Antibody Fv interface with the desulfoferrodoxin SORL domain

The starting design is an antibody Fv that sits across strands and loops of its target, the superoxide reductase-like (SORL) domain of a Eubacteriales desulfoferrodoxin. All structures and binding outcomes here come from computation, and none has been measured.

Target: MKRVKFYVCPDCGNILTATGGGELHCCGRKLEPLEARPADEDHAMTVQEIEEDWYITFPHPMRKEHFIRFAAYAATDRVLLVRLYPEQGSELRIPQLRGGGKLYLCCSRDGLFEIKL

Starting design: VH: EVQLQESGPSLVKPSQTLSLTCSVTGDSVTNIYSSWIRKFPGNKLEYMGYIDRKGLTVYHPSLKSRISITRDTSKNQHYLQLSSVTTEDTATYYCANYNLSYWGEGTLVTVSA VL: DIVLTQSPATLSVTPGDSVSLSCRASQSLDDYIHWYQQKSHESPRLLIKYASELVSGIPSRFSGSGSGTDFTLSINSVETEDFGMYFCQQVVSIIKTFGGGTKLEIK

Here is the predicted structure of the unmutated complex.
Amino acid sequence: MKRVKFYVCPDCGNILTATGGGELHCCGRKLEPLEARPADEDHAMTVQEIEEDWYITFPHPMRKEHFIRFAAYAATDRVLLVRLYPEQGSELRIPQLRGGGKLYLCCSRDGLFEIKL
Amino acid sequence: EVQLQESGPSLVKPSQTLSLTCSVTGDSVTNIYSSWIRKFPGNKLEYMGYIDRKGLTVYHPSLKSRISITRDTSKNQHYLQLSSVTTEDTATYYCANYNLSYWGEGTLVTVSA
Amino acid sequence: DIVLTQSPATLSVTPGDSVSLSCRASQSLDDYIHWYQQKSHESPRLLIKYASELVSGIPSRFSGSGSGTDFTLSINSVETEDFGMYFCQQVVSIIKTFGGGTKLEIK
Repeated sequence: MKRVKFYVCPDCGNILTATGGGELHCCGRKLEPLEARPADEDHAMTVQEIEEDWYITFPHPMRKEHFIRFAAYAATDRVLLVRLYPEQGSELRIPQLRGGGKLYLCCSRDGLFEIKL
Repeated sequence: EVQLQESGPSLVKPSQTLSLTCSVTGDSVTNIYSSWIRKFPGNKLEYMGYIDRKGLTVYHPSLKSRISITRDTSKNQHYLQLSSVTTEDTATYYCANYNLSYWGEGTLVTVSA
Repeated sequence: DIVLTQSPATLSVTPGDSVSLSCRASQSLDDYIHWYQQKSHESPRLLIKYASELVSGIPSRFSGSGSGTDFTLSINSVETEDFGMYFCQQVVSIIKTFGGGTKLEIK
């Protein structure tokens, strides 16, 4: 699978993923892919194994004005997208995918962050 | 300015538990992560794991059965425990933050009969 | 597992020489690598973040370059206080790994 790209529409908040290099449009505008940065201390992800899942926690706030918009788990052959909302817990639980992969957090203020499992 | 200082016994016998303390000044242990790293003779560095701001831990897979990282918020300290040590655990042990941008001074622990 | 291979293992130079230290990764890291210096009886000191970003307070004679699997730490006109160990470290994974180090020593 080619490197997965993530997009957020500034007008409606739509979250898009793409595996190809084509142009994406939402709400009448061309979207630019988010550029990932390494997860720093404020966007770190603590990952623990629970049964057949990953339990993920993060220190980042989930306030209306500053929160994680989505998490993603990208593996060799699939991408799991989890939409998150203000005021929910700073945590999520997702199935483990074979072959490791990358975790992403998209902050409403600071953009996209990644870390490899 | 955050400062870290390791302390504990410098000599541990095989099969015992190695126990070290990281004393933190300049911030609360609830506001920072604490990582533990060791440097073996021969200059090989190994990241051992961390404890996050919520007290949850992540450990190196090779150490998972023997390692425990904990904290005491009233003493503003983090702790490393490594059980069932062998001479291969002889190393200088450091505590550091998550980003590994500031480190303690390190403490040499020798495992010897 | 991400393996970082540093070369050379030892580099002997005269103060004033310019040098390059290599770090090669077993898989692509983009620019997700840090460089550390460790002098005798001291803790590691972070020099370079994200392959090329010089840390505040580090002399400008240090620089980093590279992306993907091949990374270089360069020291322009080595000074006597620069002798010691140099380590690269990947920041891609939750569990960090370091290279085996390069010892920079006086010729």

Numbering is sequential along each chain. Binder residues are marked VH or VL, and unmarked residues belong to the target.

VH covers the acidic loop at D40 to D42 and the strand that follows. VH Y33 and VH Y98 lie against E41 and A44, VH R53 pairs with the loop's carboxylates, and VH Y50 and VH D52 hydrogen-bond to T46. VL brings two tyrosines to P38 and runs its CDR-L3 backbone alongside K116. Each trial is compared with the baseline, the best design up to that point.

Trial 1 makes the mutations VH I32F, VH R53L and VL Y50D. VH I32 grazes E41, VH R53 forms salt bridges with E41 and D42 and rests on P59, and VL Y50 lies against P38. The variant is far inferior by the score, and no reliable pose emerges. Removing a positive charge from the acidic loop and an aromatic ring from the proline could both be costly.

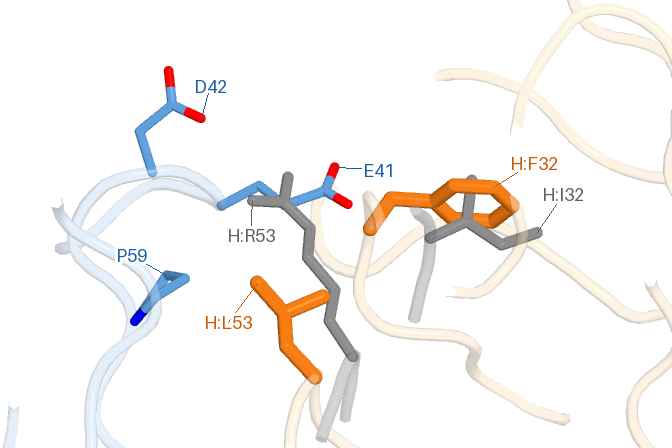
VH R53L and VH I32F near E41, D42 and P59, with old side chains gray, new ones orange and target residues blue. These views use one predicted model apiece and draw its polar contacts as dashes; a bond that most other predictions lack is treated as absent in the text.

Trial 2 combines VH Y33R with VL V92E. The tyrosine contacts E41 and A44, while the valine touches K116 and shares a backbone hydrogen bond with it. By the score this pair is far inferior, with no dependable placement. Both new charges look complementary to their neighbors, but long polar side chains may be poor substitutes for close packing.

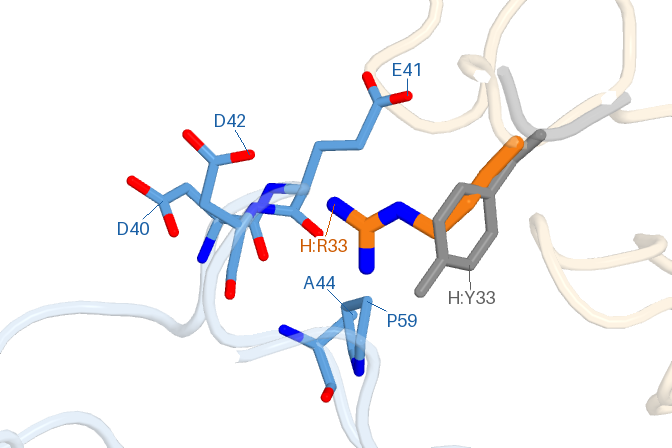
VH Y33R overlaid on the baseline pose, near E41, D42 and A44.

In trial 3, VL Y32L replaces a ring that touches R37, P38 and E114 and hydrogen-bonds to E114. VL I94V shortens a side chain lying on V47 and I115. The result is far inferior by the score, and the complex is left uncertain. Leucine cannot supply the hydrogen bond, and valine probably covers less of the hydrophobic patch.

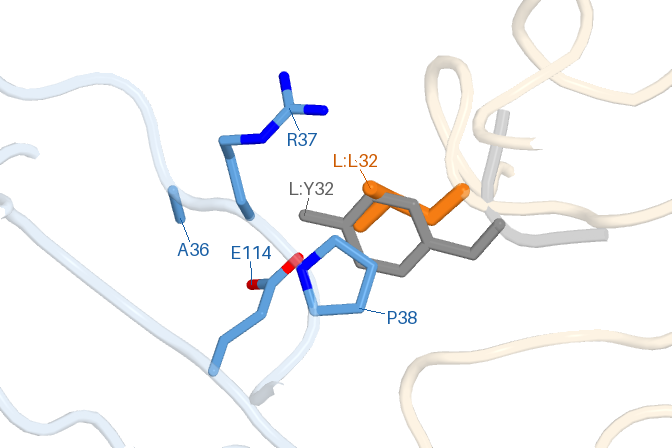
VL Y32L beside R37, P38 and E114.

Trial 4 introduces VH Y98V, VL Y32R and VL V91A. VH Y98 spans D40, E41 and A44, VL Y32 bridges P38 and E114, and VL V91 just reaches P38. Far inferior by the score, the variant has no trustworthy pose. Losing an aromatic face from each chain likely outweighs any attraction between arginine and E114.

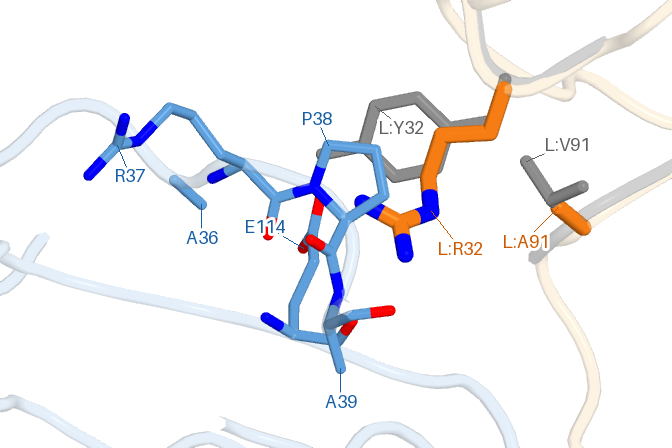
VL Y32R and VL V91A overlaid on the baseline pose, near R37, P38 and E114.

Trial 5 enlarges two aliphatic residues through VH L56W and VL I94Y. The leucine rests on T57, and the isoleucine on V47 and I115. This design is far inferior by the score and cannot be placed with confidence. Crowding is plausible, although the result does not show which ring is responsible.

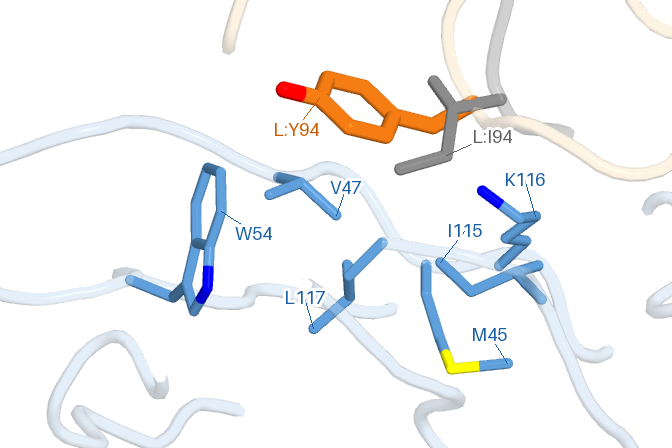
VL I94Y among V47, I115, K116 and L117.

Trial 6 brings together VH Y33F, VL A51S and VL V92D. VH Y33 lies on E41 and A44, VL A51 has no stable target contact, and VL V92 adjoins K116. The combination is far superior by the score and becomes the baseline. VH F33 keeps the tyrosine's contacts and adds P59 and a backbone hydrogen bond to E41, while VH V58 now meets T46. VL D92 contacts K116 as valine did, with no salt bridge, and VL S51 stays clear of the target. Dropping the hydroxyl may let the ring settle more closely, but none of the three mutations is isolated.

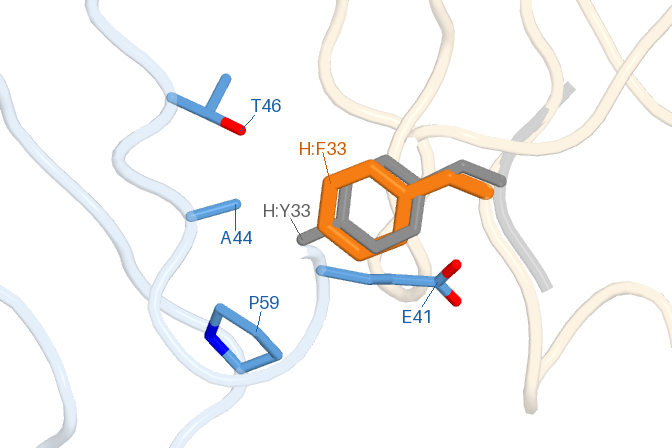
VH Y33F with E41, A44, T46 and P59.

Trial 7 tests VH F33I, at the ring contacting E41, A44 and P59, along with VL Q27W, at a glutamine hydrogen-bonded to K116. The score is essentially unchanged, so the baseline stays. VH I33 retains only its E41 contacts, and VL W27 merely brushes K116. The salt bridge from VH R53 to E41 also goes, as does the packing of VL D92 on K116. These losses do not explain the even result, which suggests that VH position 33 can manage without a ring.

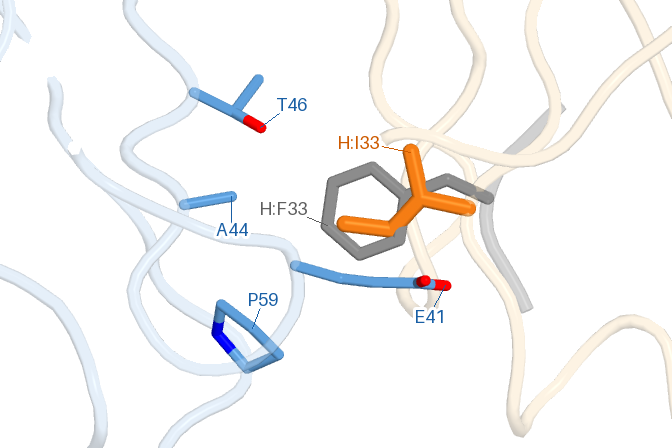
VH F33I with E41, A44 and P59.

Trial 8 applies VH I32H and two reversions, VH F33Y and VL D92V. The outgoing residues respectively graze E41, cover E41, A44 and P59, and adjoin K116. By the score the variant is far inferior. VH Y33 loses P59 but keeps the backbone bond to E41, and the other two positions contact the target as before. Since VL S51 remains, it seems unlikely to account for the earlier gain alone, though the histidine clouds the comparison.

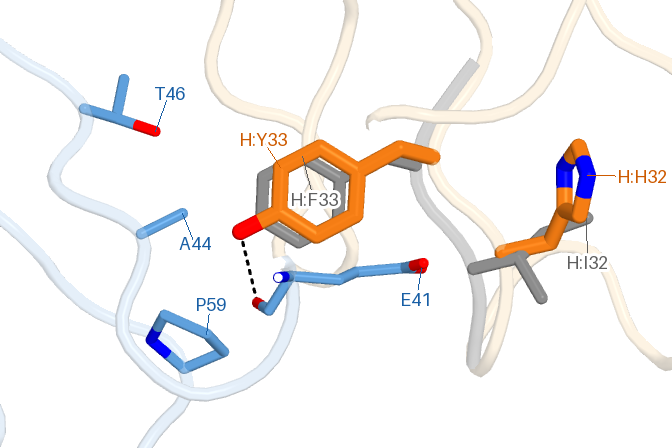
VH F33Y and VH I32H near E41, A44 and P59.

Trial 9 consists of VH F33W, VH T57D and VH Y98D. The two rings share E41 and A44, and the threonine makes a backbone hydrogen bond to Q48. The outcome is far inferior by the score, with no settled binding mode. Aspartate at VH position 98 would face the acidic D40 and E41, and tryptophan may be too large for its site.

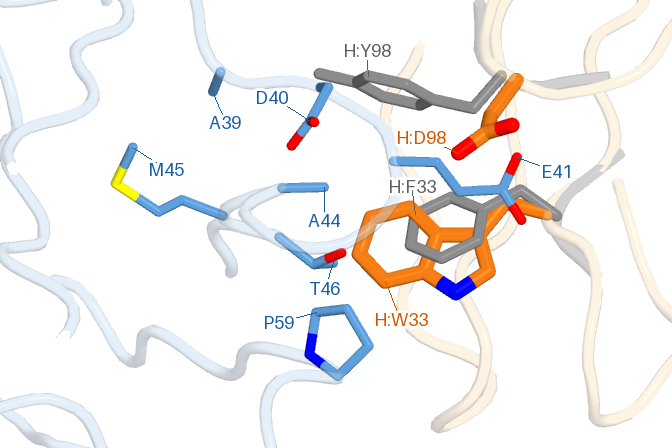
VH F33W and VH Y98D overlaid on the baseline pose, near D40, E41 and A44.

Trial 10 makes the same two rings over E41 and A44 basic, with VH F33R and VH Y98K. This variant is far inferior by the score and lacks a credible pose. Together with trial 9, it suggests that this part of the loop needs nonpolar packing more than it needs opposite charge.

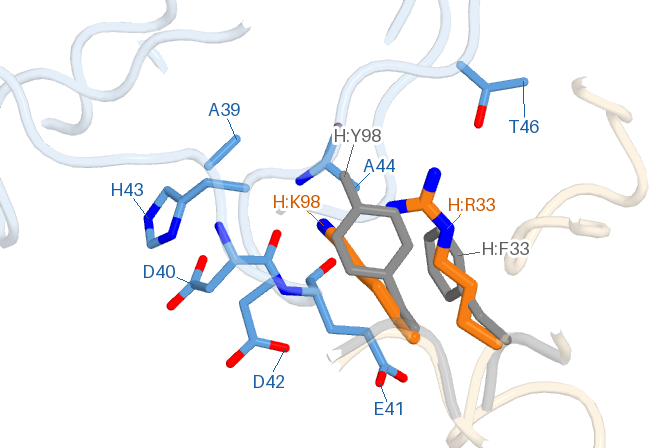
VH F33R and VH Y98K overlaid on the baseline pose, near D40, E41, D42 and A44.

Trial 11 pairs VL I33V, at a residue with no lasting target contact, with VL D92S, at the aspartate that touches K116 and bonds to its backbone. The pair is superior by the score and is carried forward as the baseline. VL S92 keeps the backbone bond but gives up the packing, and VL V33 remains off the interface. No new contact at either position explains the gain. A small polar residue may suit the backbone pairing, or the valine may subtly reposition CDR-L1.

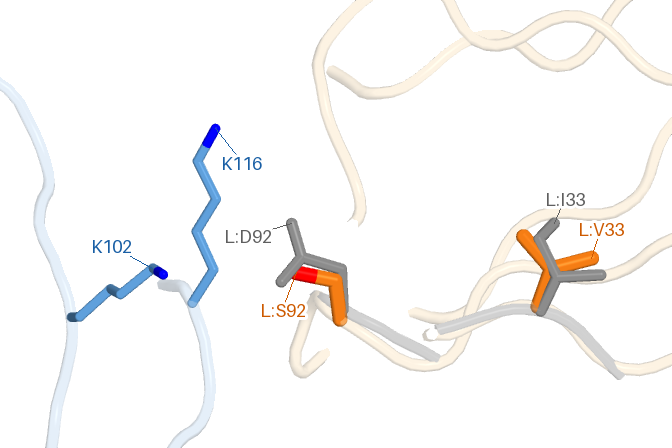
VL D92S and VL I33V, shown with K102 and K116.

Trial 12 tries VH F33Y with VH N99Y. The phenylalanine covers E41, A44 and P59, and in this baseline the asparagine hydrogen-bonds to the backbone of E41. By the score the design is far inferior, and its pose is unresolved. Replacing the small amide with a ring probably breaks that bond, and the restored hydroxyl at VH position 33 may add to the cost.

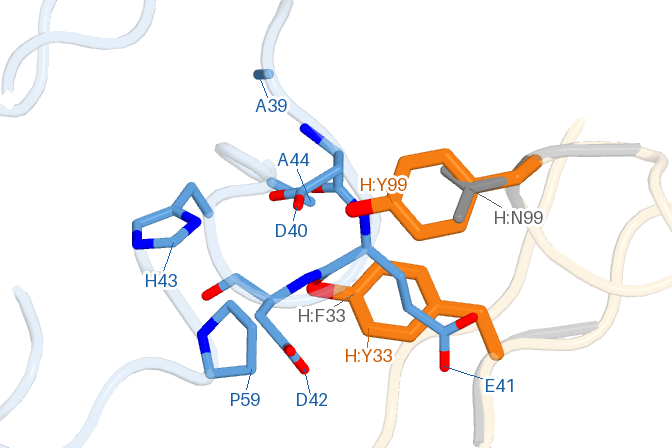
VH F33Y and VH N99Y overlaid on the baseline pose, near D40, E41 and A44.

In trial 13, VH T30E changes a residue that makes no regular target contact, and VL S92D changes the serine backbone-bonded to K116. The variant is inferior by the score. VL D92 preserves the bond and VH E30 gains no partner, so the contacts offer no explanation. The result fits a preference for serine, but extra negative charge near an acidic target surface could also matter.

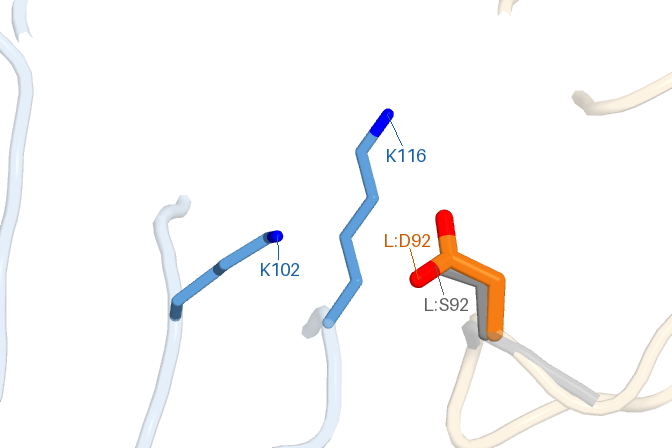
VL S92D, shown with K102 and K116.

Trial 14 makes VH I32L and VL S93W, where the old residues only skim the target, the first at E41 and the second at I115 and K116. The variant is about level with the baseline by the score and is not kept. VL W93 lies against K116 and L117 and hydrogen-bonds to the L117 backbone, while VH L32 loses touch with the target. Hydrogen bonds from VH F33 to E41 and from VL Q27 to K116 disappear, along with VL V91 packing on P38. Gains and losses may simply cancel.

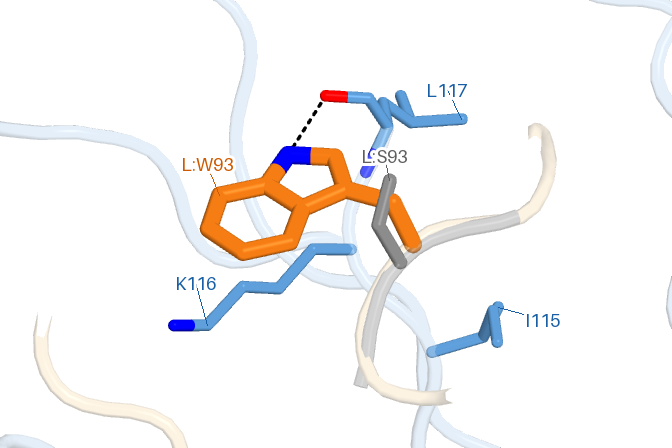
VL S93W beside I115, K116 and L117.

Trial 15 combines VH L56V and VL Y32E. The leucine now rests on Q48 and T57, while the tyrosine contacts P38 and E114 and hydrogen-bonds to E114 and the A36 backbone. The pair proves far inferior by the score, with no convincing pose. Glutamate would remove the ring and put a negative charge by E114, which already has VL D30 close by. The shorter valine may lose packing too.

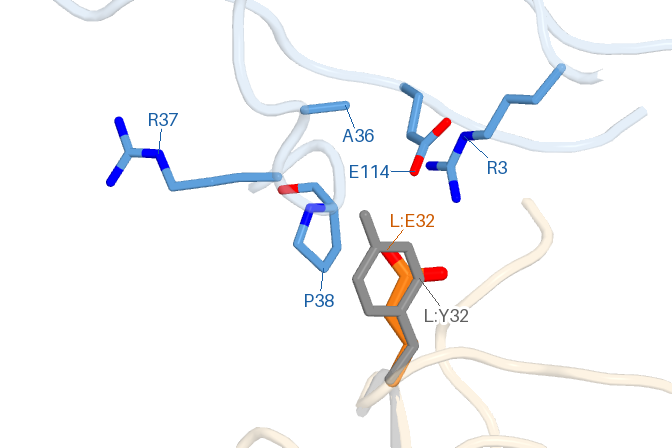
VL Y32E overlaid on the baseline pose, near A36, P38 and E114.

Trial 16 makes two conservative mutations, VH V29I away from the interface and VL V91L at a contact with P38. The score hardly moves, and the baseline stands. VL L91 still lies on P38 and VH I29 stays out of contact, so both sites appear to accept a slightly larger aliphatic group.

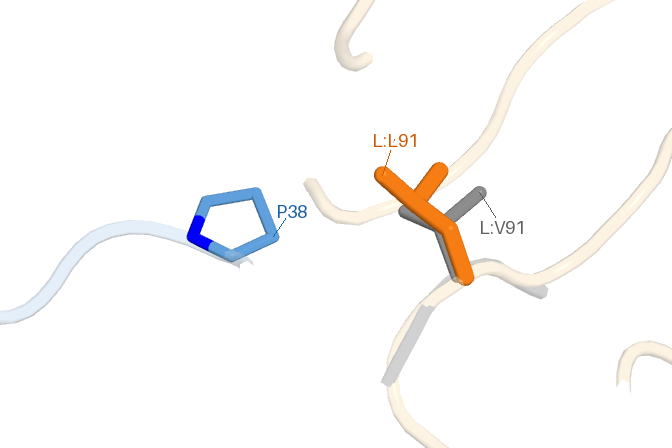
VL V91L next to P38.

Trial 17 groups VH T57F, VL Y32E and VL K96W. The threonine has a backbone bond to Q48, the tyrosine engages A36, P38 and E114, and the lysine lightly touches I115. The design is far inferior by the score and has no reliable placement. Glutamate is a suspect shared with trial 15, although either added ring could also crowd the interface.

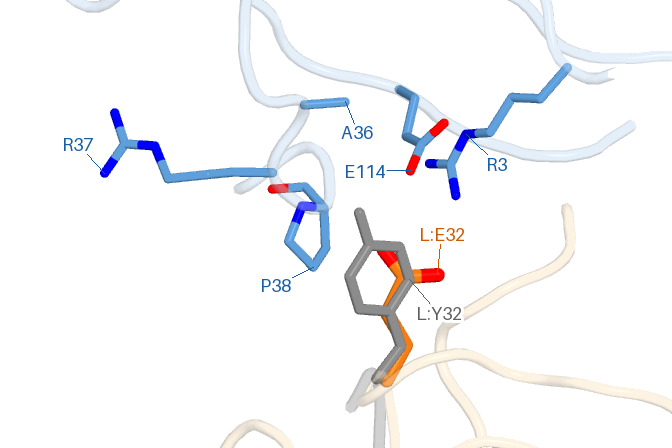
VL Y32E overlaid on the baseline pose, with R3, R37, P38 and E114.

Trial 18 tests VL Y32W and VL I94Y. The tyrosine holds its hydrogen bonds to A36 and E114, and the isoleucine sits among V47, I115 and L117. By the score the variant is inferior. VL W32 spreads over A36, R37, P38 and E114 but makes neither hydrogen bond. VL Y94 keeps V47, L117 and the backbone bond to K116 but loses I115. Elsewhere, VH K64 gains a salt bridge with E49, VL Q27 trades its K116 hydrogen bond for packing, and VL D30 is no longer close to E114. The larger rings seem to fit, but the lost bonds and packing probably outweigh the gains.

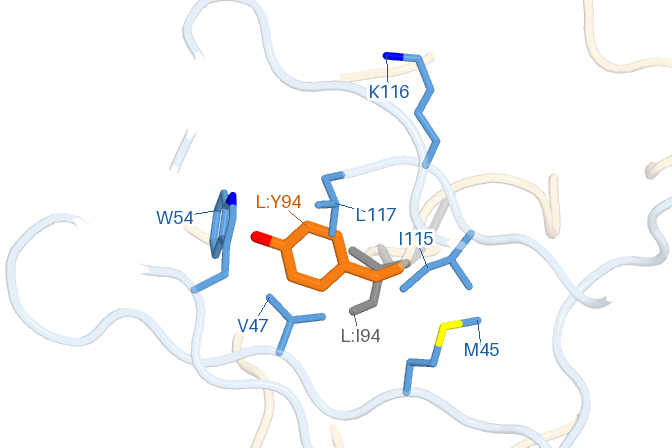
VL I94Y with V47, I115, K116 and L117.

The best design overall comes from trial 11. It carries VH Y33F, VL I33V, VL A51S and VL V92S, has a confidently predicted interface, and is far superior to the start by the score.

Final design: VH: EVQLQESGPSLVKPSQTLSLTCSVTGDSVTNIFSSWIRKFPGNKLEYMGYIDRKGLTVYHPSLKSRISITRDTSKNQHYLQLSSVTTEDTATYYCANYNLSYWGEGTLVTVSA VL: DIVLTQSPATLSVTPGDSVSLSCRASQSLDDYVHWYQQKSHESPRLLIKYSSELVSGIPSRFSGSGSGTDFTLSINSVETEDFGMYFCQQVSSIIKTFGGGTKLEIK

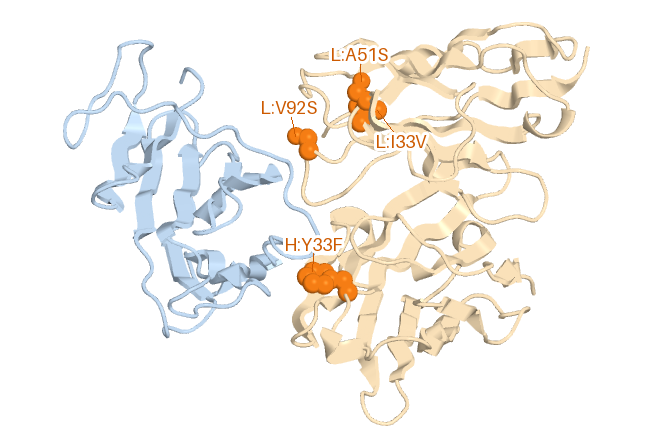
The final complex, with the target pale blue, the binder pale orange and side chains that differ from the start as orange spheres.

The predictions favor nonpolar cover over E41 and A44, from phenylalanine at VH position 33, where isoleucine appears tolerated, and tyrosine at VH position 98. Around these, the modelled interface uses VH R53 for salt bridges to the acidic loop, VH N99 for the E41 backbone, and VH Y50 and VH D52 for hydrogen bonds to T46. On the other side, the predictions favor VL Y32, which both covers P38 and bonds to E114, a branched hydrophobic VL I94 among V47, I115 and L117, and a small polar VL S92 whose backbone pairs with K116.

They disfavor charges in place of the central rings, the return of tyrosine at VH position 33, and bulky aromatics at VH positions 56, 57 and 99 or VL position 94. Every trial changes several residues at once, so these preferences are inferences, best supported at the positions varied repeatedly.